Side-chain swaps in an antibody Fv modelled against bacterial RadA

A binder for this site on the bacterial DNA repair protein RadA had to cover apolar side chains spread over helix, strand and loop, while accommodating the charges and backbone groups among them. All structures and outcomes here came from computational prediction, and real binding may differ.

Target sequence, possibly a single domain: MLSSSEDIAISPRIAFSAEVGLSGEIRPVTRIEQRISEAEKMGFEEILISKYNLKGLDKSRYKAIRINAVSKVEEVFQHLFA

Starting Fv: VH: QVQLQESGPGLVAPSQSLSITCTVSGFSPTKYIDNWVRQPPGKGLEWLGMIWNNENTSYNSALKSRLSISKDNSKSQVFLKMNSLHTDDTARYYCARLDSGGQTYWGQGTTLTVSS VL: DIVLTQSPASLSASVGETVTITCRASGNLYFFLAWYQQKQGKSPQLLVYSAFNLADGVPSRFSGSGSGTQYSLKINSLQPEDFGSYYCQHTLFRTSTFGGGTKLEIK

This is the structural model for those sequences.
């Protein structure tokens, strides 16, 4: 179970870790590396994050989870079908 | 001209099982999620569960022990099974398909009556 | 489990009026909320997904808004075809639920 209100399971395999603005824009969160690590340990195959959290992130550290950036809540909706 | 059509038994005795088939035609996209929803007479909508393309499922937690959703892609069919029926399970049962573009396609539903 | 509470349970309005229906959640929905319309004797139809986005073919007089635990569906300038029942649903958690519904009747 994800432990933060910004960290949710949107499907059995896909986690989401971001803040969502009033118009549906996807905003970055603090401690993104810890949040990705937690999702990987829980067995998620994919995590969706803000594109602004992607800057400076070393994706090669995470071998069991795919990291995808999104900018609007509509894009998160599309990932339900992956 | 996408069509979803539910087919079920109509009338079933308590403690028996329900099997409903949803047959889909006229749908071309390969990315979708299928849902089962029911509506007791005069009442609101109740979500039962869903099945993804990879056949993973999720269920209404209150009903999970009695539900099973499966599919046969070669026949374009989605199946709902519900065990240990009660009179409270009397409802219209719908299948609904959600595509990746946000469109939802609903069947007309099939009525199940659970009565002695 | 998330509980969705709709208000009002029923509403009477005249053609041309503007109405607002609300959906309150027992937990944060993160904009993963949909609105459906159901006319008597018919299947439900999607109006709004992801809190804000109109489904294909839905008139612009419908709009969704909200955040956190509070969401609204607004219908501007009611038309005769808008009378019926309305439901909110959260759609992106491991489970899903519908609100209890709002019946919109002609005054």
């Amino acid at each position: 179970m994800l432990s933060s209100s910004e960290d949710i399971a949107i499907s059995p395999r896909i986690a989401f870790s971001a803040e969502v603005g009033l118009s549906g824009e996807i905003r970055p969160v603090t401690r993104i590396e810890q949040r990705i690590s937690e999702a990987e340990k829980m067995g998620f195959e994919e995590i969706l994050i803000s594109k602004y959290n992607l800057k400076g992130l070393d994706k090669s550290r995470y071998k069991a989870i795919r990291i995808n950036a999104v900018s609007k809540v509509e894009e998160v909706f599309q990932h339900l079908f992956a | 001209q996408v069509q979803l059509q539910e087919s079920g038994p109509g009338l079933v005795a308590p403690s028996q099982s329900l099997s409903i088939t949803c047959t889909v035609s006229g749908f071309s996209p390969t990315k979708y999620i299928d849902n089962w929803v029911r509506q007791p007479p005069g009442k609101g909508l109740e979500w039962l569960g869903m099945i993804w393309n990879n056949e993973n499922t999720s269920y209404n937690s209150a009903l999970k022990s009695r539900l099973s959703i499966s599919k046969d892609n070669s026949k374009s069919q989605v199946f709902l099974k519900m065990n240990s029926l009660h009179t409270d399970d009397t409802a219209r049962y719908y299948c609904a398909r959600l595509d990746s573009g946000g469109q939802t396609y609903w069947g007309q539903g099939t009525t199940l009556t659970v009565s002695s | 489990d998330i509980v969705l509470t709709q208000s009002p349970a029923s509403l009477s309005a005249s053609v041309g009026e503007t109405v607002t229906i609300t959906c309150r959640a027992s937990g944060n929905l993160y904009f993963f909320l949909a609105w459906y319309q159901q006319k008597q004797g018919k299947s439900p139809q999607l109006l709004v997904y992801s809190a804000f986005n109109l489904a294909d073919g839905v008139p612009s007089r419908f709009s969704g808004s909200g955040s956190g635990t509070q969401y609204s569906l607004k219908i501007n300038s009611l038309q005769p075809e808008d009378f019926g029942s309305y439901y909110c649903q959260h759609t992106l958690f491991r489970t899903s639920t519908f609100g209890g519904g709002t019946k919109l009747e002609i005054k």

Numbering ran sequentially along each chain, without an antibody numbering scheme. Each variant was compared with the reference, the best design up to that point. The starting Fv, which could not be placed reliably on the target, was the first reference.

1. The short version for light-chain R94K, in CDR-L3: likely no change in binding. The lysine lay against target Ala9, but the uncertain starting pose allowed no comparison with arginine. The swap preserved a long, positive side chain and was not kept.

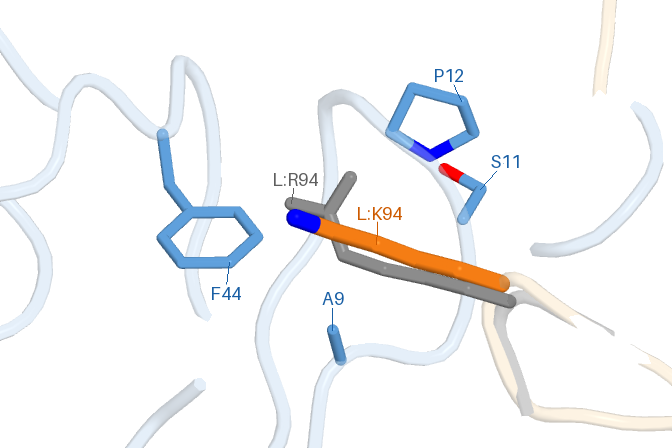
Light-chain R94K is shown near target Ala9, Ser11, Pro12 and Phe44, with the old side chain gray, the new one orange and target residues blue. Each close-up shows one of several predicted models, with close polar atoms joined by dashes; the text goes by what most predictions agree on, which may be fewer bonds.

2. Here heavy-chain S100P (CDR-H3) with light-chain F93L (CDR-L3) kept predicted binding steady. The complex remained too uncertain for contacts to be assigned at either position, and the starting Fv stayed the reference.

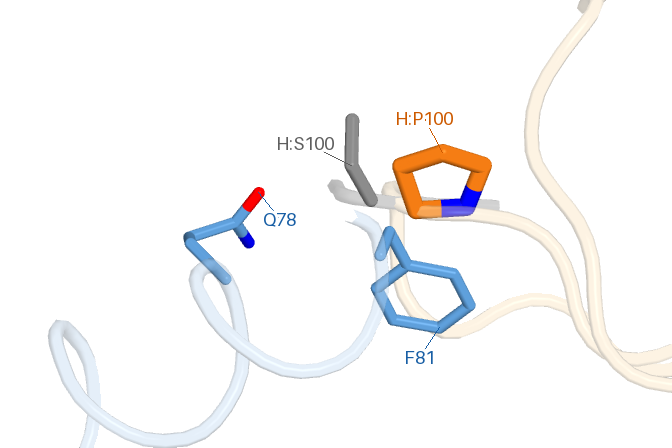
Heavy-chain S100P is shown with target Gln78 and Phe81.

3. The model output for heavy-chain S100P with light-chain N53K (CDR-L2) was improved binding to the target. A defined pose emerged, in which Pro100 rested on target Phe81 and its backbone hydrogen-bonded to target Gln78. Lys53 formed a salt bridge with target Glu74 on the same helix. This charge pairing plausibly helped orient the Fv, although neither swap was tested alone. Both were carried forward.

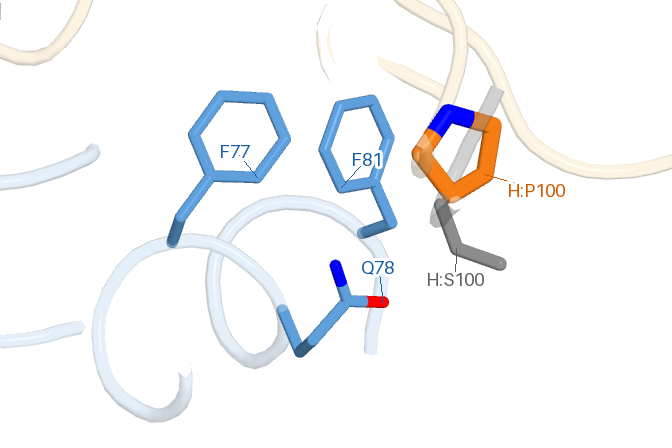
Heavy-chain S100P is shown with target Phe77, Gln78 and Phe81.

4. The short version for light-chain F93M: likely better binding. Phe93 had only grazed target Ala9, whereas Met93 lay against target Ile8 and made a main-chain hydrogen bond with Ala9. Light-chain Arg94 also gained contact with Ala9. The flexible, unbranched methionine may have let CDR-L3 approach this strand closely enough for the backbones to pair. This variant became the reference.

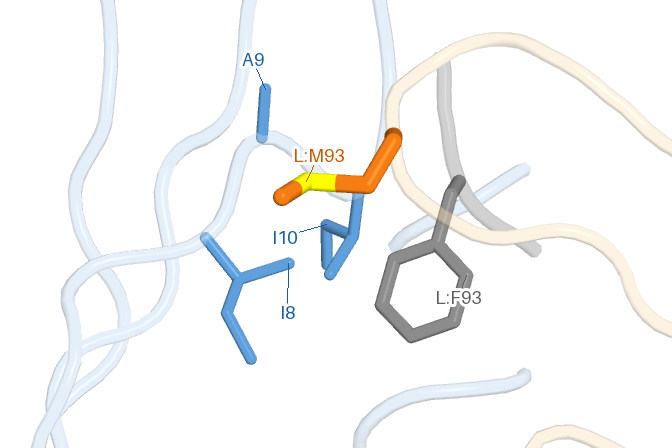
Light-chain F93M is shown with target Ile8, Ala9 and Ile10.

5. Here light-chain F31M (CDR-L1) with light-chain F52I (CDR-L2) raised predicted binding. Phe31 had touched target Val20, Gly21, Leu22, Gly24 and Val73, of which Met31 retained Val20 and Gly24. Position 52 exchanged target Val73 and Glu74 for Ser23. Light-chain Tyr30 gained target Phe16, while light-chain Arg94 lost its hold on Ala9. Removing two bulky rings may have let the loops settle better despite the lost contacts. Both swaps were kept.

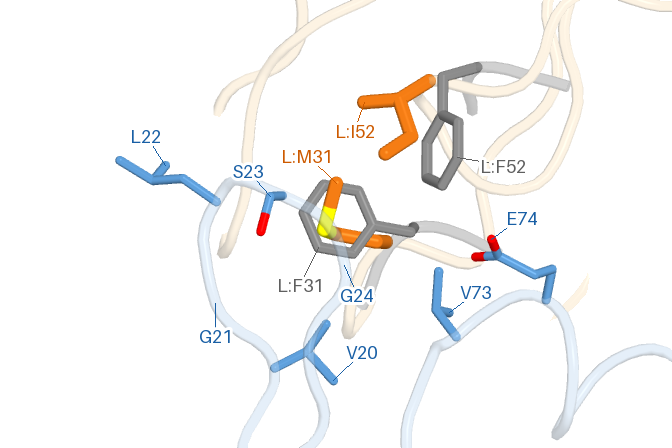
Light-chain F31M and F52I are shown with target Val20 through Gly24, Val73 and Glu74.

6. For heavy-chain I33L (CDR-H1) with heavy-chain P100L, the model gave severely impaired binding. Position 33 touched target Leu80 and Phe81 both before and after. Leu100 still met target Gln78 and Phe81 but lacked the backbone hydrogen bond to Gln78. New contacts elsewhere, including a hydrogen bond from heavy-chain Trp52 to the target Leu80 backbone, did not compensate. Losing proline's rigidity may have loosened CDR-H3, though I33L could also have contributed. The reference stood.

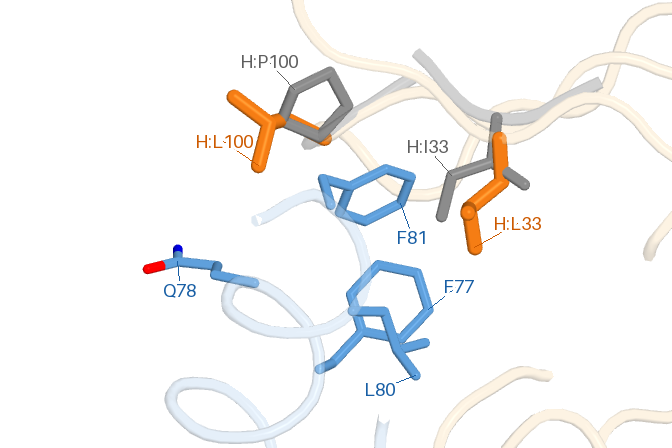
Heavy-chain P100L and I33L are shown with target Phe77, Gln78, Leu80 and Phe81.

7. The short version for heavy-chain Y32N with light-chain Y30K, F32I and M93V: likely worse binding. Heavy-chain position 32 stayed marginal to target Phe81. Lys30 gained a salt bridge with target Glu19 and traded a backbone hydrogen bond at target Ser5 for one at Ala18, but lost Val20. Light-chain Phe32 had lain among target Ile10, Phe16, Val73 and Val76, whereas isoleucine only skimmed Ile8 and Ile10. Val93 lost the backbone bond to target Ala9. These losses probably outweighed the new charge pair, and nothing was kept.

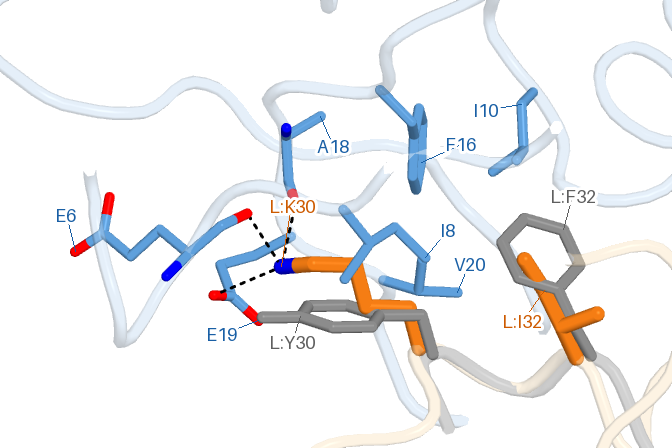
Light-chain Y30K and F32I are shown with target Glu6, Ile8, Ile10, Phe16, Ala18, Glu19 and Val20.

8. Here light-chain Y49H (framework) with light-chain I52V lowered predicted binding. Tyr49 had leaned on target Phe77 and Ile52 on target Ser23, and neither smaller replacement held a stable contact, suggesting insufficient reach. The backbone bond to target Ala9 also passed from light-chain Met93 to Arg94. The reference was unchanged.

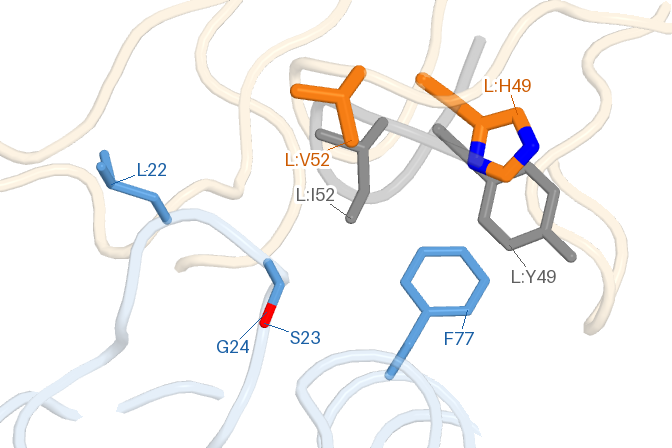
Light-chain I52V and Y49H are shown with target Leu22, Ser23, Gly24 and Phe77.

9. The model output for heavy-chain I33V with heavy-chain N53L (CDR-H2) was impaired binding. Val33 retained isoleucine's partners, target Leu80 and Phe81. Asn53 had brushed target Phe81 and Ala82, and leucine brushed only Phe81. These small differences did not explain the decline, and both swaps were dropped.

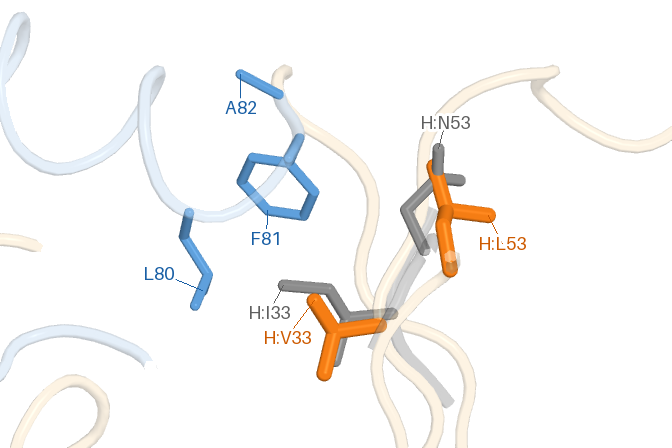
Heavy-chain I33V and N53L are shown with target Leu80, Phe81 and Ala82.

10. The short version for heavy-chain Y32S with light-chain S50R (CDR-L2): likely worse binding. Ser32, like tyrosine, hardly reached target Phe81. Arg50 pressed against target Glu74 and Phe77, which serine had only approached, but formed no salt bridge. Light-chain Phe32 lost target Phe16, heavy-chain Ile33 lost target Leu80, and the Ala9 backbone bond again moved to light-chain Arg94. The long arginine may have displaced the Fv. Neither swap was kept.

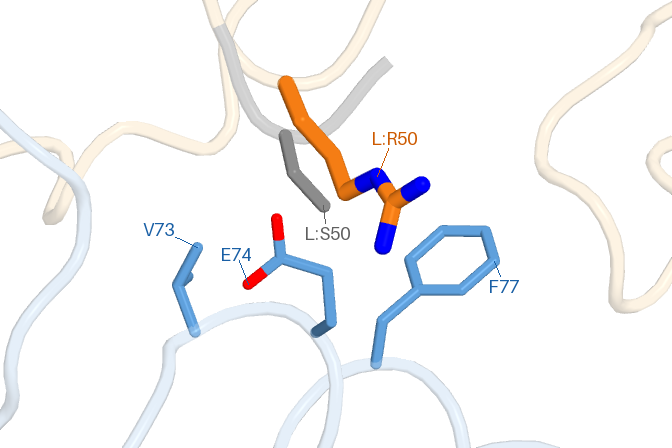
Light-chain S50R is shown with target Val73, Glu74 and Phe77.

11. Here heavy-chain D99T (CDR-H3) with light-chain M93F lowered predicted binding. Position 99 remained at the fringe of target Phe77 and Phe81. Restoring Phe93 removed the backbone bond to target Ala9 and left only glancing contacts, consistent with the preference for methionine in variant 4. The reference stood.

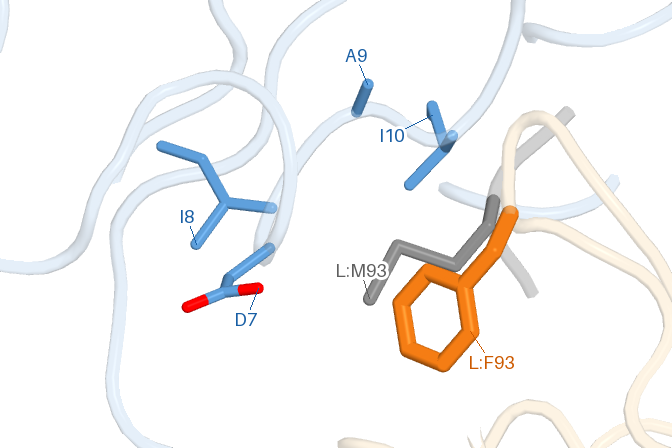
Light-chain M93F is shown with target Asp7, Ile8, Ala9 and Ile10.

12. For light-chain Y30I, S50N, T91I and R94Y together, the model gave improved binding. Ile30 kept target Phe16 and Val20 but gave up tyrosine's contacts with Ser5, Glu6 and Ile8; light-chain Asn28 took over at Ser5 and Ile8. Asn50 settled against target Phe77. In CDR-L3, Ile91 reached target Leu80, where threonine had made no lasting contact, and Tyr94 covered target Ser11 and Pro12, where arginine had merely grazed Ala9. Light-chain Phe32 gained target Phe77, while heavy-chain Trp52 and Asn56 lost contacts. Broader apolar burial by the light chain was a plausible cause, with no swap isolated. All four were carried forward.

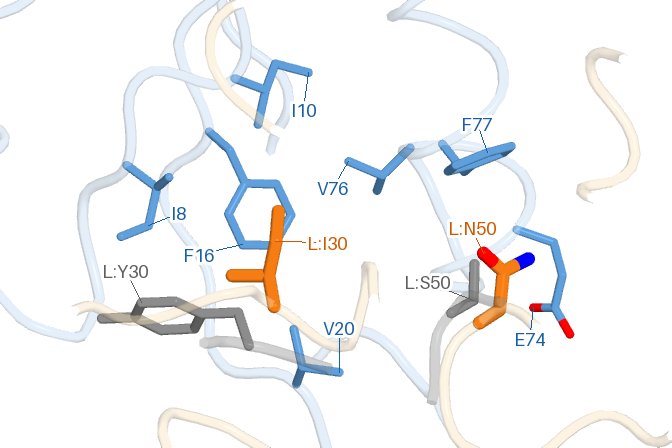
Light-chain Y30I and S50N are shown with target Ile8, Ile10, Phe16, Val20, Glu74, Val76 and Phe77.

13. The short version for light-chain I30H with light-chain K53N: likely much worse binding. His30 kept target Phe16 but exchanged Val20 for Glu6 and Ile8. Asn53 offered target Glu74 a neutral hydrogen bond in place of the salt bridge. Light-chain Asn28 lost target Ser5 and Ile8, and light-chain Phe32 lost target Leu80. Weaker charge pairing and a disturbed CDR-L1 could both have contributed, and the variant was discarded.

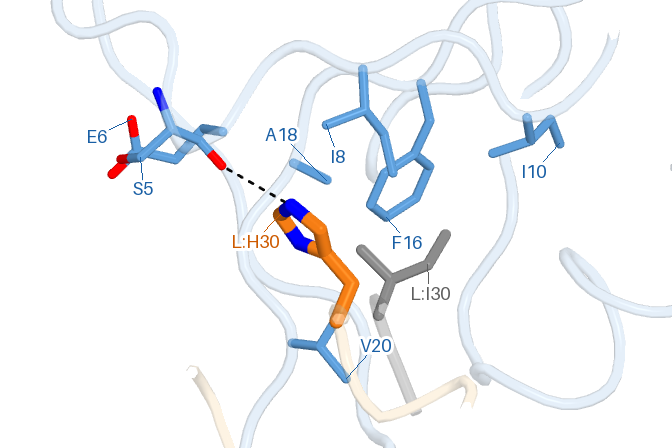
Light-chain I30H is shown with target Ser5, Glu6, Ile8, Ile10, Phe16, Ala18 and Val20.

14. Here heavy-chain N56G (CDR-H2) with heavy-chain L98M (CDR-H3) left predicted binding about level. Position 56 had no stable target contact in either form. Met98 lay against target Phe77 and Phe81 as leucine had, suggesting that either apolar chain suited these rings. A new hydrogen bond from light-chain Tyr94 to the target Leu80 backbone brought no evident advantage, and the reference was retained.

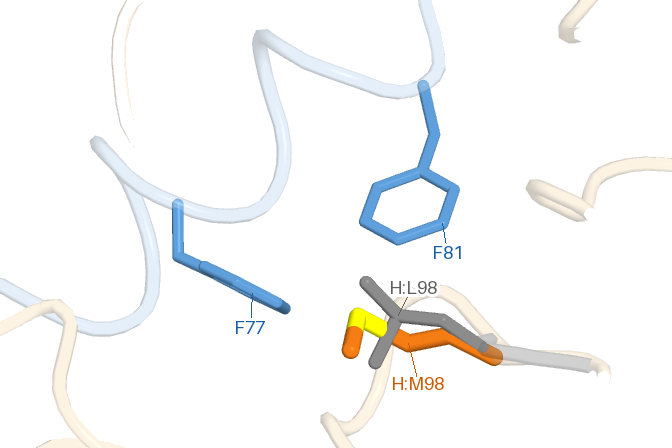
Heavy-chain L98M is shown with target Phe77 and Phe81.

15. The model output for light-chain N50D with light-chain Y94D was impaired binding. Asp50 lost asparagine's contact with target Phe77 and placed a negative charge near target Glu74. Asp94 kept target Pro12 but lost Ser11, and light-chain Phe32 lost target Leu80. Repulsion and reduced coverage were both plausible causes. Neither swap was kept.

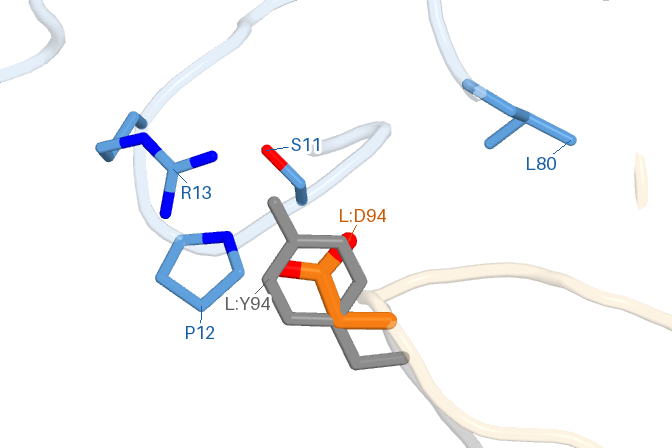
Light-chain Y94D is shown with target Ser11, Pro12, Arg13 and Leu80.

16. The short version for heavy-chain D99T with light-chain I30Y: likely worse binding. Position 99 again stayed peripheral. Tyr30 added contacts with target Glu6 and Ile8 and hydrogen bonds to the backbone of Ser5 and Glu6. As with His30, however, light-chain Asn28 lost its contacts and light-chain Phe32 lost target Leu80. A ring at position 30 may have crowded its neighbours, though a cost from D99T could not be excluded. The reference stood.

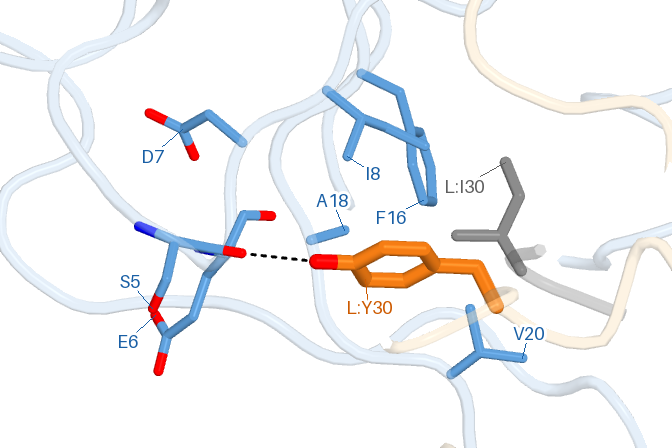
Light-chain I30Y is shown with target Ser5 through Ile8, Phe16, Ala18 and Val20.

17. Here light-chain F32Y alone sharply lowered predicted binding. Phe32 had nestled among target Val73, Val76, Phe77 and Leu80. Tyrosine hydrogen-bonded to the backbone of Val73 and Phe77 but lost Leu80, while light-chain Asn50 lost target Phe77 and light-chain Met93 lost target Ser11. The hydroxyl probably fitted poorly in this apolar space, where burying it would cost hydration and could shift the ring. The swap was rejected.

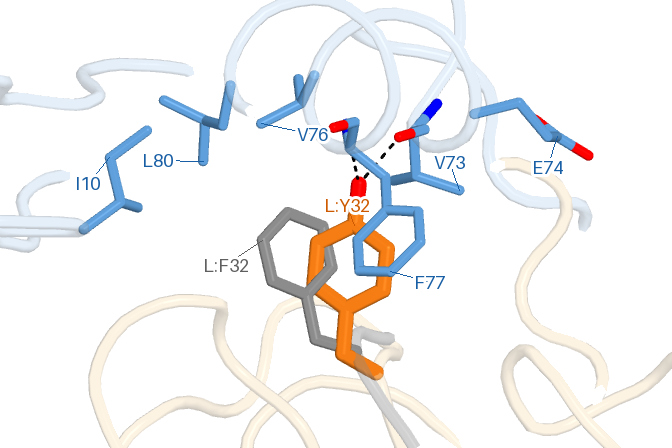
Light-chain F32Y is shown with target Ile10, Val73, Glu74, Val76, Phe77 and Leu80.

Variant 12 was the best design overall. It was predicted to bind far better than the starting Fv, with moderate confidence in the modelled interface. It carried heavy-chain S100P and light-chain Y30I, F31M, S50N, F52I, N53K, T91I, F93M and R94Y.

Final Fv: VH: QVQLQESGPGLVAPSQSLSITCTVSGFSPTKYIDNWVRQPPGKGLEWLGMIWNNENTSYNSALKSRLSISKDNSKSQVFLKMNSLHTDDTARYYCARLDPGGQTYWGQGTTLTVSS VL: DIVLTQSPASLSASVGETVTITCRASGNLIMFLAWYQQKQGKSPQLLVYNAIKLADGVPSRFSGSGSGTQYSLKINSLQPEDFGSYYCQHILMYTSTFGGGTKLEIK

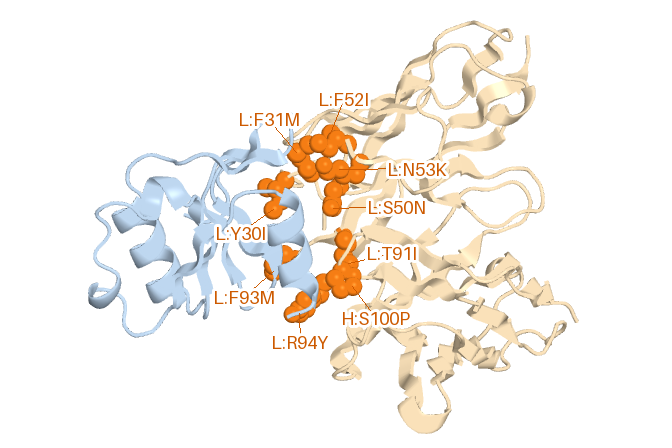
The final complex is shown with the target pale blue, the binder pale orange and side chains that differ from the start as orange spheres.

The predictions favored apolar coverage of the target helix from Val73 to Phe81: phenylalanine at light-chain position 32, isoleucine at light-chain 91, and Ile33, Pro100 and either leucine or methionine at 98 in the heavy chain. Beside target Glu74, they favored lysine at light-chain 53 and a small neutral residue at light-chain 50. Along the target strands and adjoining loops, they favored aliphatic side chains at light-chain 30, 31 and 52, tyrosine at light-chain 94 over Ser11 and Pro12, and light-chain Met93, whose backbone paired with target Ile10 in the final model.

Only the preferences for Phe32 over tyrosine and Met93 over phenylalanine rested on single swaps; the rest were inferred from combinations. The predictions disfavored a hydroxyl on light-chain Phe32, an acid near target Glu74, rings at light-chain 30 in the final setting, and extra hydrogen bonds gained at the expense of apolar fit.